# Mutating a nanobody against a bacterial S4 domain protein

The target is a bacterial RNA-binding S4 domain-containing protein: MMEQAIVIDSDFIRLDALMKLANWANSGGEAKHLIQEGGVRVNGTACLERSKKIRPGDRVSFAAKTLLVTRAAAVSPKQ

The starting nanobody, numbered sequentially rather than by an antibody scheme: QVQLQESGGGLVQAGGSLRLSCAASGRTSSIVWMGWFRQAPGKEREFVAAILWRYGSTNYADSVKGRFTISRDNAKNTVYLQMNSLKPEDTAVYYCAAERKGSNADSSFYWGQGTQVTVSS

In silico complex, binder last:
């Protein structure tokens, strides 16, 4: 199984936005249809919710490809 | 249940072309995507290309972009992989793959038996 990391800048990203970020979908409509038709898994389970919050440590899969979602290191840690 | 049958593999000289076909049969009405993976000797199976069934959008591995084209014939439940400008590093067993949507967060993933592509220098 092919796995690669993808970096997000926040505590979470919506599943549909992650699909576009990874170039797995070219538009929100395409992402919506793929998700709602059951083509996307989150942590091994099909996820039908396009707005599902995906967080660092989550694994998202499509077409036997897997993204390990990671967080960018903070440039200016909180004080 | 979905059955996948590949065809079109063979031996070709570098710079040449091949066209692979994969026909899906069985419970095909809920296919979400079909695509191709490949496995060279001693390497892990890797993604090559996929086509989303409803909208026809395509996705390619970087190593094949510009050389390979995936297409479909929805009436025949068949996908094609046109492979141009072939290189020896494209030598592999090519597997057709498909995923059906599940009705209850469940999903079914299917592989073909594979077809050998050999690119000689």
């Amino acid at each position: 199984m092919m796995e690669q990391a993808i970096v997000i800048d926040s505590d979470f990203i919506r599943l549909d936005a992650l699909m576009k970020l990874a170039n797995w979908a070219n538009s929100g409509g395409e992402a919506k249809h793929l998700i709602q038709e059951g083509g996307v898994r989150v942590n091994g389970t099909a996820c039908l919710e396009r707005s599902k919050k995906i967080r660092p440590g989550d694994r998202v899969s499509f077409a036997a490809k897997t993204l390990l979602v990671t967080r960018a290191a903070a440039v200016s840690p909180k004080q | 249940q979905v059955q996948l049958q590949e065809s079109g593999g063979g031996l070709v000289q570098a710079g040449g072309s091949l066209r692979l076909s994969c026909a899906a049969s069985g419970r095909t009405s809920s296919i979400v995507w079909m695509g191709w993976f490949r496995q060279a000797p001693g390497k892990e199976r890797e993604f090559v290309a996929a086509i989303l069934w409803r909208y026809g959008s395509t996705n390619y591995a970087d190593s094949v972009k510009g050389r390979f084209t995936i297409s479909r014939d929805n009436a025949k439940n068949t996908v094609y992989l046109q492979m141009n400008s072939l290189k020896p590093e494209d030598t592999a067993v090519y597997y057709c793959a498909a995923e059906r949507k599940g009705s209850n967060a469940d999903s079914s993933f299917y592989w073909g038996q594979g077809t050998q592509v050999t690119v000689s220098s």

All structures and binding outcomes here are computed predictions, not measurements.

## Round 1: Leu52Pro/Tyr55Glu/Asp106Glu

Leu52Pro/Tyr55Glu/Asp106Glu: keep or toss? Toss; predicted binding worsens. The mutations put a rigid proline and a negative charge into the binder's CDR2 and lengthen an acidic side chain in CDR3. Neither version docks convincingly, so contacts cannot explain the drop. The starting sequence remains the working design.

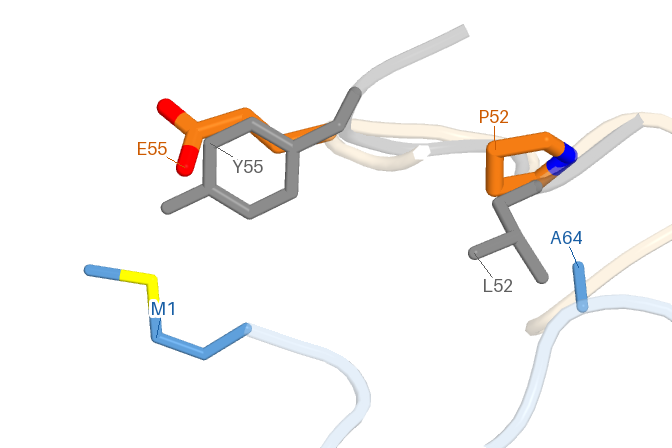
Leu52Pro and Tyr55Glu near target Met1 and Ala64, with the old binder overlaid on the new pose, old side chains in gray, new ones in orange and target residues in blue. Here and below, any dashes link polar atoms that lie close in one sampled model; the description keeps to bonds found in a majority of the models.

## Round 2: Leu52Met/Glu99Phe/Phe109Ile

How would a binder carrying Leu52Met/Glu99Phe/Phe109Ile compare with the working design? Its predicted affinity is lower. Two hydrophobic swaps accompany the replacement of a CDR3 acid with an aromatic ring. There is still no reliable pose to interpret, and all three are dropped.

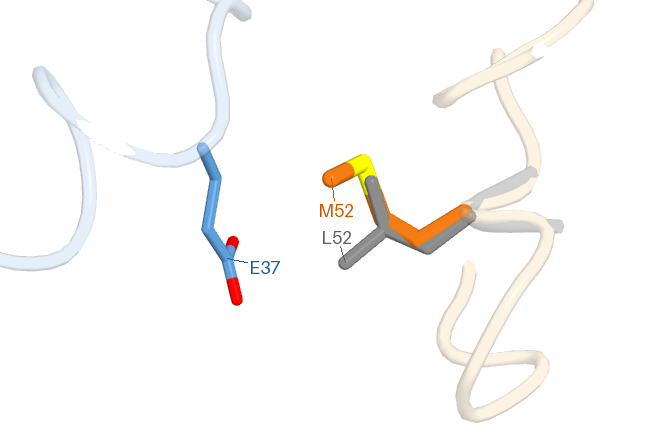
Leu52Met near target Glu37, with the old binder overlaid on the new pose.

## Round 3: Ala50Val/Lys101Tyr

Suppose we introduce Ala50Val/Lys101Tyr. What happens? Binding is predicted to improve, and a credible pose appears. In CDR2, Val50 rests against target Phe62 and Ala63, a nonpolar patch that plausibly suits its extra methyl groups. In CDR3, Tyr101 hydrogen-bonds to the backbone of target Gly38. Either could be responsible, and both enter the working design.

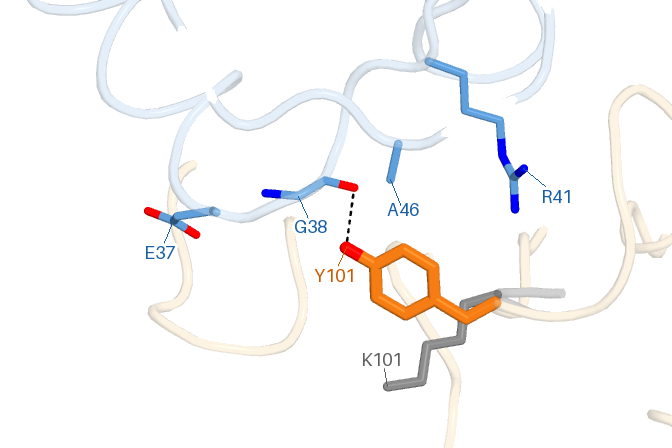
Lys101Tyr near target Glu37, Gly38, Arg41 and Ala46, with the old binder overlaid on the new pose.

## Round 4: Tyr55Gly

What does Tyr55Gly do? It greatly boosts predicted binding. The CDR2 tyrosine lay against target Glu37 and hydrogen-bonded to it through its backbone, whereas glycine only grazes it. Elsewhere, binder Asp62 gains a hydrogen bond to target Asn23, and binder Leu52 comes away from target Phe62.

Since the position itself loses contact, the benefit may come from glycine's backbone freedom letting the loop settle more comfortably. Gly55 is carried forward.

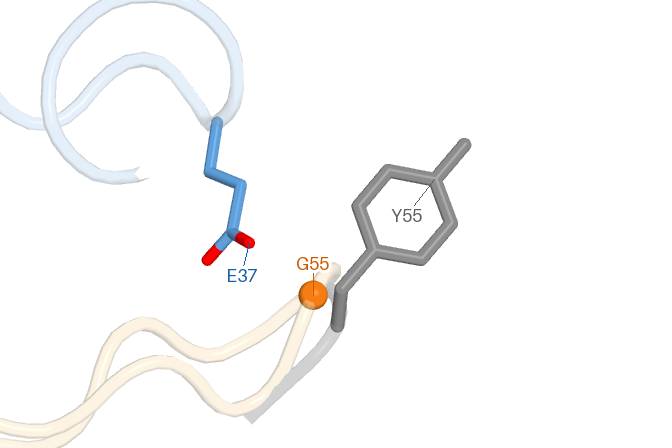
Tyr55Gly beside target Glu37.

## Round 5: Gly55Ser/Ser107Gly

Does Gly55Ser/Ser107Gly weaken or strengthen the modelled association? It weakens it sharply, and the pose becomes unreliable. The pair restores a side chain near target Glu37 and removes the CDR3 hydroxyl of Ser107, a residue that hydrogen-bonded to target Arg41. Either could do the damage, and neither is kept.

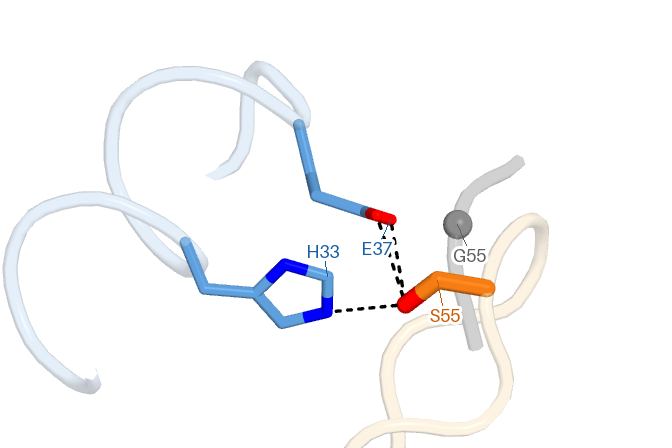
Gly55Ser near target His33 and Glu37.

## Round 6: Phe109His

Is Phe109His one to keep or toss? Keep; predicted binding improves. The CDR3 phenylalanine sat against target Ala64, while the smaller, more polar histidine at first only brushes it. The contacts don't explain the gain, though a large hydrophobic ring seems unnecessary here. His109 joins the working design.

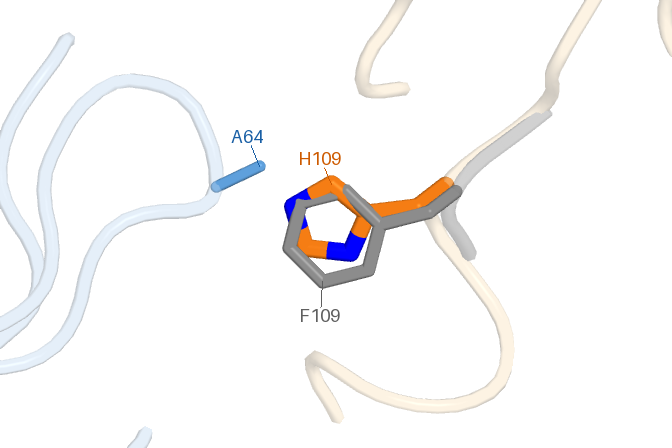
Phe109His beside target Ala64.

## Round 7: Leu52Asn/Gly102Asp/Ser103Val

Imagine the working design with Leu52Asn/Gly102Asp/Ser103Val. How does it compare? Predicted affinity is much lower, with no dependable pose. Binder Leu52 nestled against target Leu34, Glu37 and Gly39, while Gly102 and Ser103 merely skimmed target Arg41. A polar amide facing Leu34 is a reasonable suspect, but the three effects cannot be separated. The set is discarded.

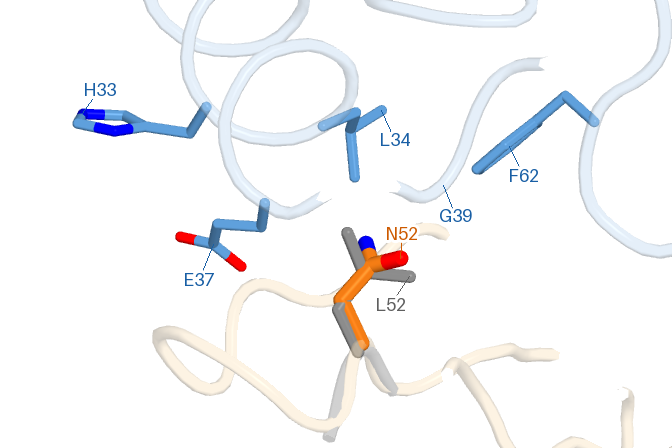
Leu52Asn near target His33, Leu34, Glu37, Gly39 and Phe62, with the variant overlaid on the earlier pose.

## Round 8: Val50His/Asn59Ser

What if Val50His/Asn59Ser goes in? Binding is expected to weaken severely, and the model no longer places the binder with confidence. Both CDR2 residues touched target Phe62, and Asn59 also hydrogen-bonded to target Glu30 and the backbone of Trp24. Histidine may be too bulky and polar for valine's spot, and serine too short to bridge asparagine's partners. Val50 and Asn59 stay.

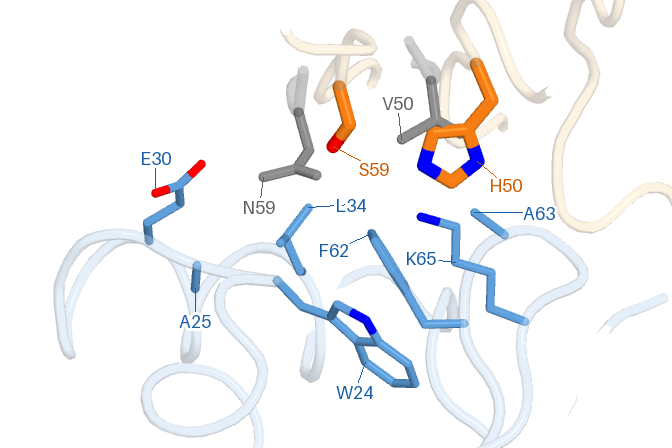
Val50His and Asn59Ser near target Trp24, Glu30, Leu34, Phe62 and Ala63.

## Round 9: Thr58Val/Ser108Ile

How does Thr58Val/Ser108Ile change things? It leaves predicted binding about as it is. In CDR2, valine mimics threonine's shape and keeps its faint contact with target Glu30 and Leu34. In CDR3, Ile108 loses serine's marginal touch on target Arg41.

Binder Tyr101 regains its hydrogen bond to the target's Gly38 backbone and, along with Ser107, leans on target Arg41. This brings no net benefit, so the working design stands.

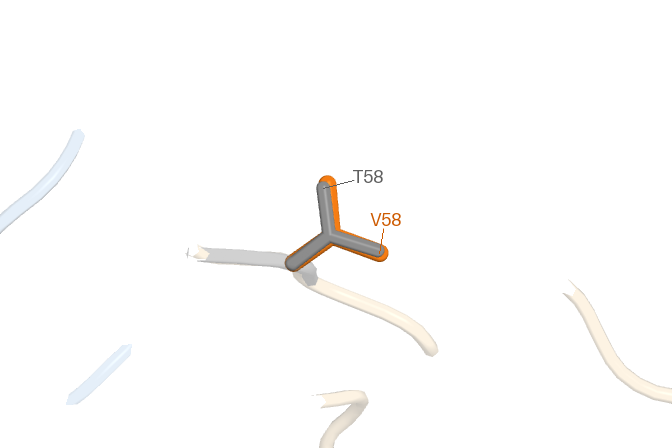
Thr58Val, with no target residue close enough to draw.

## Round 10: Tyr101Lys/Gly102Asp/Ala105Ser

Does Tyr101Lys/Gly102Asp/Ala105Ser loosen or tighten the modelled complex? It tightens it, though these CDR3 residues do little directly. The restored Lys101 just grazes target Arg41, as the tyrosine did in the working design. Asp102 gives up glycine's slight contact, and Ser105 extends a light touch from target Arg41 to Gly44 and Thr45.

Their neighbors change more. The backbones of binder Ser103 and Asn104 now hydrogen-bond to target Arg41, and Asn104 pairs backbone to backbone with target Ala46. The trio seems to reshape the loop so its main chain meets the target, and all three are kept.

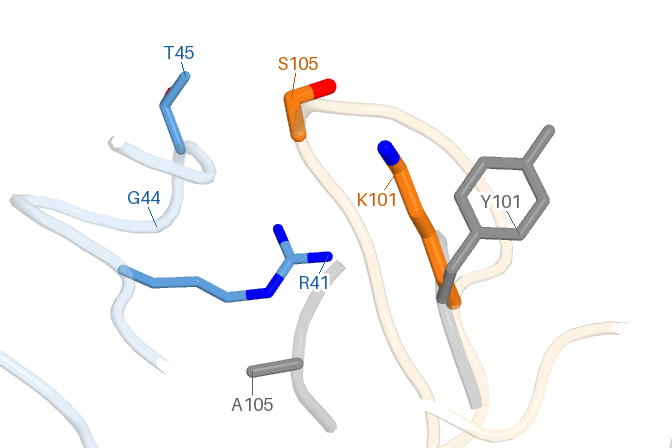
Ala105Ser and Tyr101Lys near target Arg41, Gly44 and Thr45, with the old binder overlaid on the new pose.

## Round 11: Glu99Asp/Ser105Lys/Asp106Ser

Keep or toss Glu99Asp/Ser105Lys/Asp106Ser? Toss; computed binding gets worse. The shorter Asp99 preserves the salt bridge with target Arg41, but Lys105 drifts out of contact and position 106 loses its backbone hydrogen bond to that arginine. The backbone bonds from binder Ser103 and Asn104 vanish too, with just a new one from binder Arg100 to target Arg41 in exchange. The salt bridge alone apparently cannot hold the loop's arrangement.

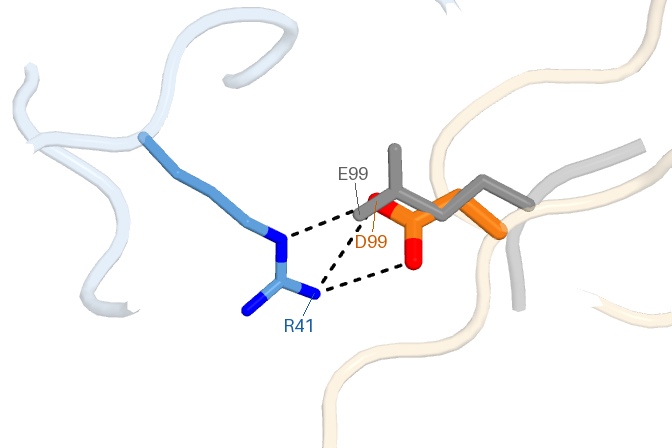
Glu99Asp beside target Arg41.

## Round 12: Asn59Leu/Ser103Leu

Where would Asn59Leu/Ser103Leu stand against the working design? Far lower in predicted affinity. Leu59 lies against target Trp24 and Phe62, but its hydrocarbon side chain cannot replace asparagine's hydrogen bonds to Trp24 and Glu30. Leu103 loses hold of target Arg41, and binder Asn104 lets go of both Arg41 and Ala46. With polar contacts lost in both loops, neither mutation can be singled out, and both are rejected.

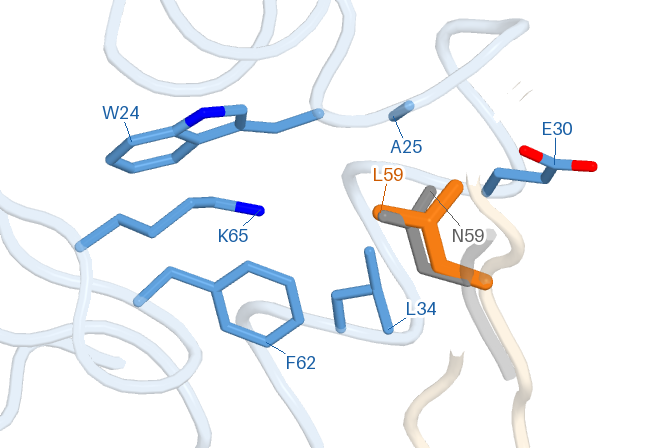
Asn59Leu near target Trp24, Glu30, Leu34 and Phe62.

## Round 13: Gly55Ala

Suppose the mutation is Gly55Ala. What follows? Binding is predicted to weaken, even though alanine makes fuller contact with target Glu37 than glycine did. This echoes the tyrosine result and suggests that the loop's shape matters more than packing here: even a methyl group restricts the backbone. Gly55 stays.

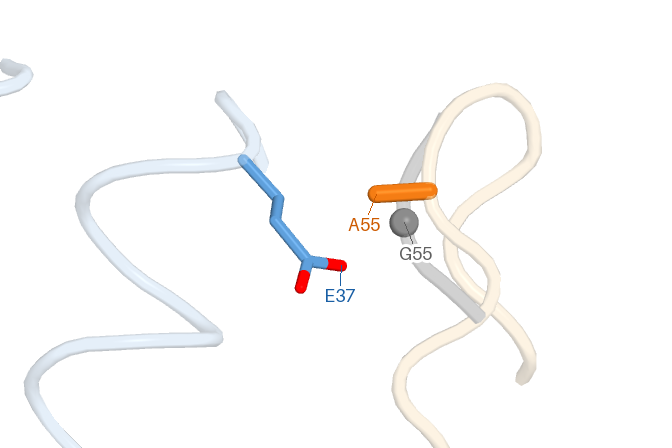
Gly55Ala beside target Glu37.

## Round 14: Ser57Ile

What is the effect of Ser57Ile? It badly erodes predicted binding. In CDR2, Ser57 hydrogen-bonded to target Glu37 through both its side chain and its backbone. Isoleucine instead presses against target His33, Leu34 and Glu37.

Binder Arg54 and Gly55 pick up hydrogen bonds to target Gln36 and Glu37, respectively, while binder Ser103 loses its bond to target Arg41. The glutamate's carboxylate probably needs a small hydrogen-bond donor more than a greasy neighbor, and serine is retained.

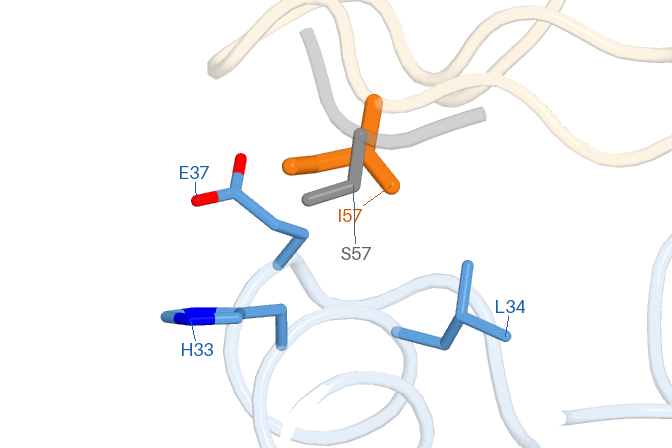
Ser57Ile near target His33, Leu34 and Glu37.

## Round 15: Trp33Leu

Does Trp33Leu weaken or strengthen the predicted association? It weakens it greatly, leaving no trustworthy pose. The CDR1 tryptophan covered target Ala63 and Ala64. Alanines present a shallow nonpolar surface, which a broad, flat indole can probably cover in a way leucine cannot. Trp33 stays.

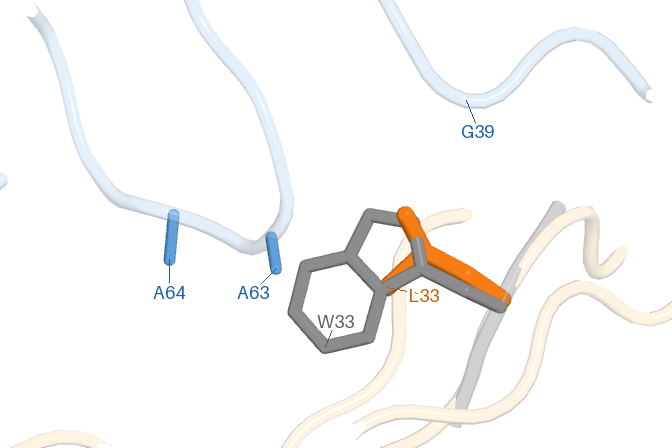
Trp33Leu near target Gly39, Ala63 and Ala64, with the variant overlaid on the earlier pose.

## Round 16: Thr58Asn

Thr58Asn: worth keeping? No; predicted binding falls steeply. Both residues only skim target Glu30 and Leu34, yet over in CDR3, Ser103 and Asn104 lose their backbone bonds to the target. Local contacts don't explain this. Since the variant with Val58 was tolerated, a beta-branched side chain may help support the binder's shape here.

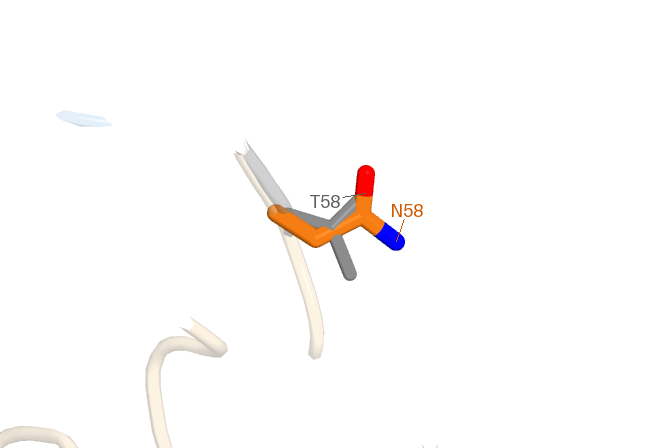
Thr58Asn, with no target residue near enough to show.

## Round 17: Trp33Phe/Gly55His

How would a Trp33Phe/Gly55His version compare? Its expected affinity is much lower, and its placement is uncertain. The pair shrinks the ring over target Ala63 and Ala64 and adds bulk near target Glu37. Each position has already suffered from a single substitution, so this cannot tell us whether phenylalanine alone would serve. Neither mutation is adopted.

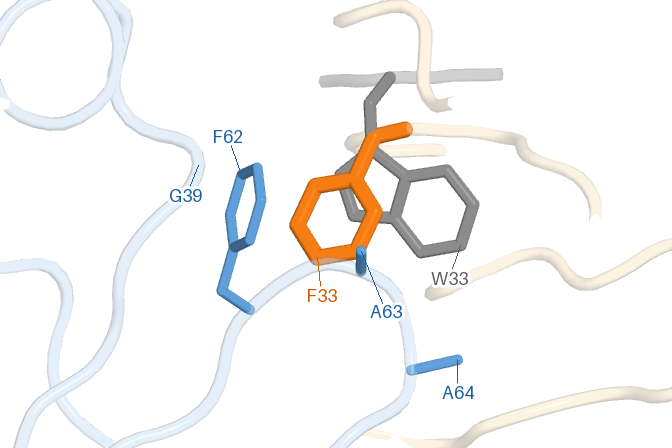
Trp33Phe near target Gly39, Phe62, Ala63 and Ala64.

## Round 18: Arg100Lys

What would Arg100Lys do? Probably very little to predicted binding. Neither side chain at this CDR3 position holds a lasting contact with the target, and the positive charge is preserved. The working design keeps Arg100.

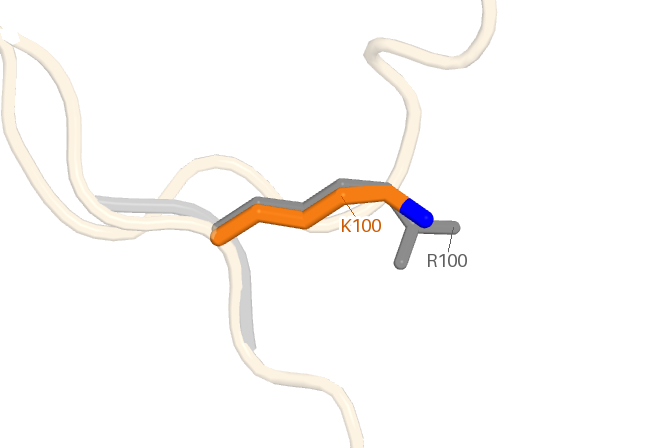
Arg100Lys, with no target residue within drawing range.

## The resulting design

The best design is the one from round 10: QVQLQESGGGLVQAGGSLRLSCAASGRTSSIVWMGWFRQAPGKEREFVAVILWRGGSTNYADSVKGRFTISRDNAKNTVYLQMNSLKPEDTAVYYCAAERKDSNSDSSHYWGQGTQVTVSS

It differs from the start by Ala50Val/Tyr55Gly/Gly102Asp/Ala105Ser/Phe109His, with position 101 back at lysine. It has a confidently modelled interface and far better predicted binding than the start.

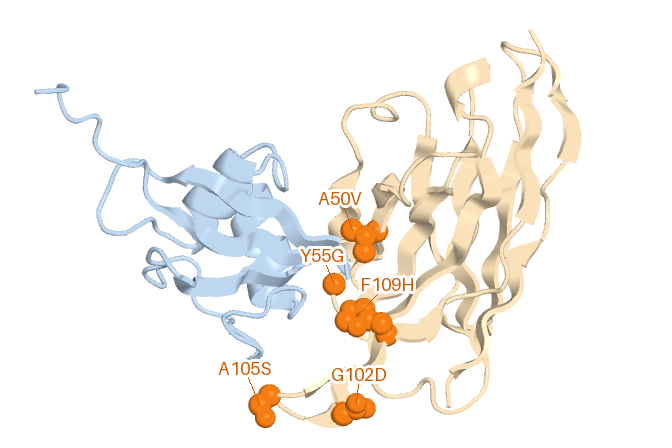
The final complex, with the target in pale blue, the binder in pale orange and side chains that differ from the start as orange spheres.

## What this target wants

The predictions favor nonpolar cover for target Phe62, Ala63 and Ala64, supplied by the binder's broad Trp33 and compact Val50. Framework Phe37 and Phe47 extend that cover, and His109 ends up against target Ala64, where it is preferred to phenylalanine. Binder Leu52 provides a hydrophobic partner for target Leu34.

The neighboring polar groups appear to want well-placed hydrogen bonds. Binder Ser57 and the Gly56 backbone engage target Glu37, with glycine preferred at position 55. The amide of binder Asn59 suits target Glu30 and the Trp24 backbone. Framework Asp62 and Lys65 reach target Asn23 and Asn26, though neither was mutated.

At target Arg41, the models favor an acid at binder position 99 together with backbone hydrogen bonds from Ser103, Asn104 and Asp106, with Asn104 also pairing with target Ala46.

The predictions argue against shrinking Trp33, adding a side chain at 55, putting asparagine at 58, or trading the hydrogen bonds of CDR2 for hydrophobic bulk. They also warn against disturbing the CDR3 backbone contacts, which can be lost even through mutations in another loop.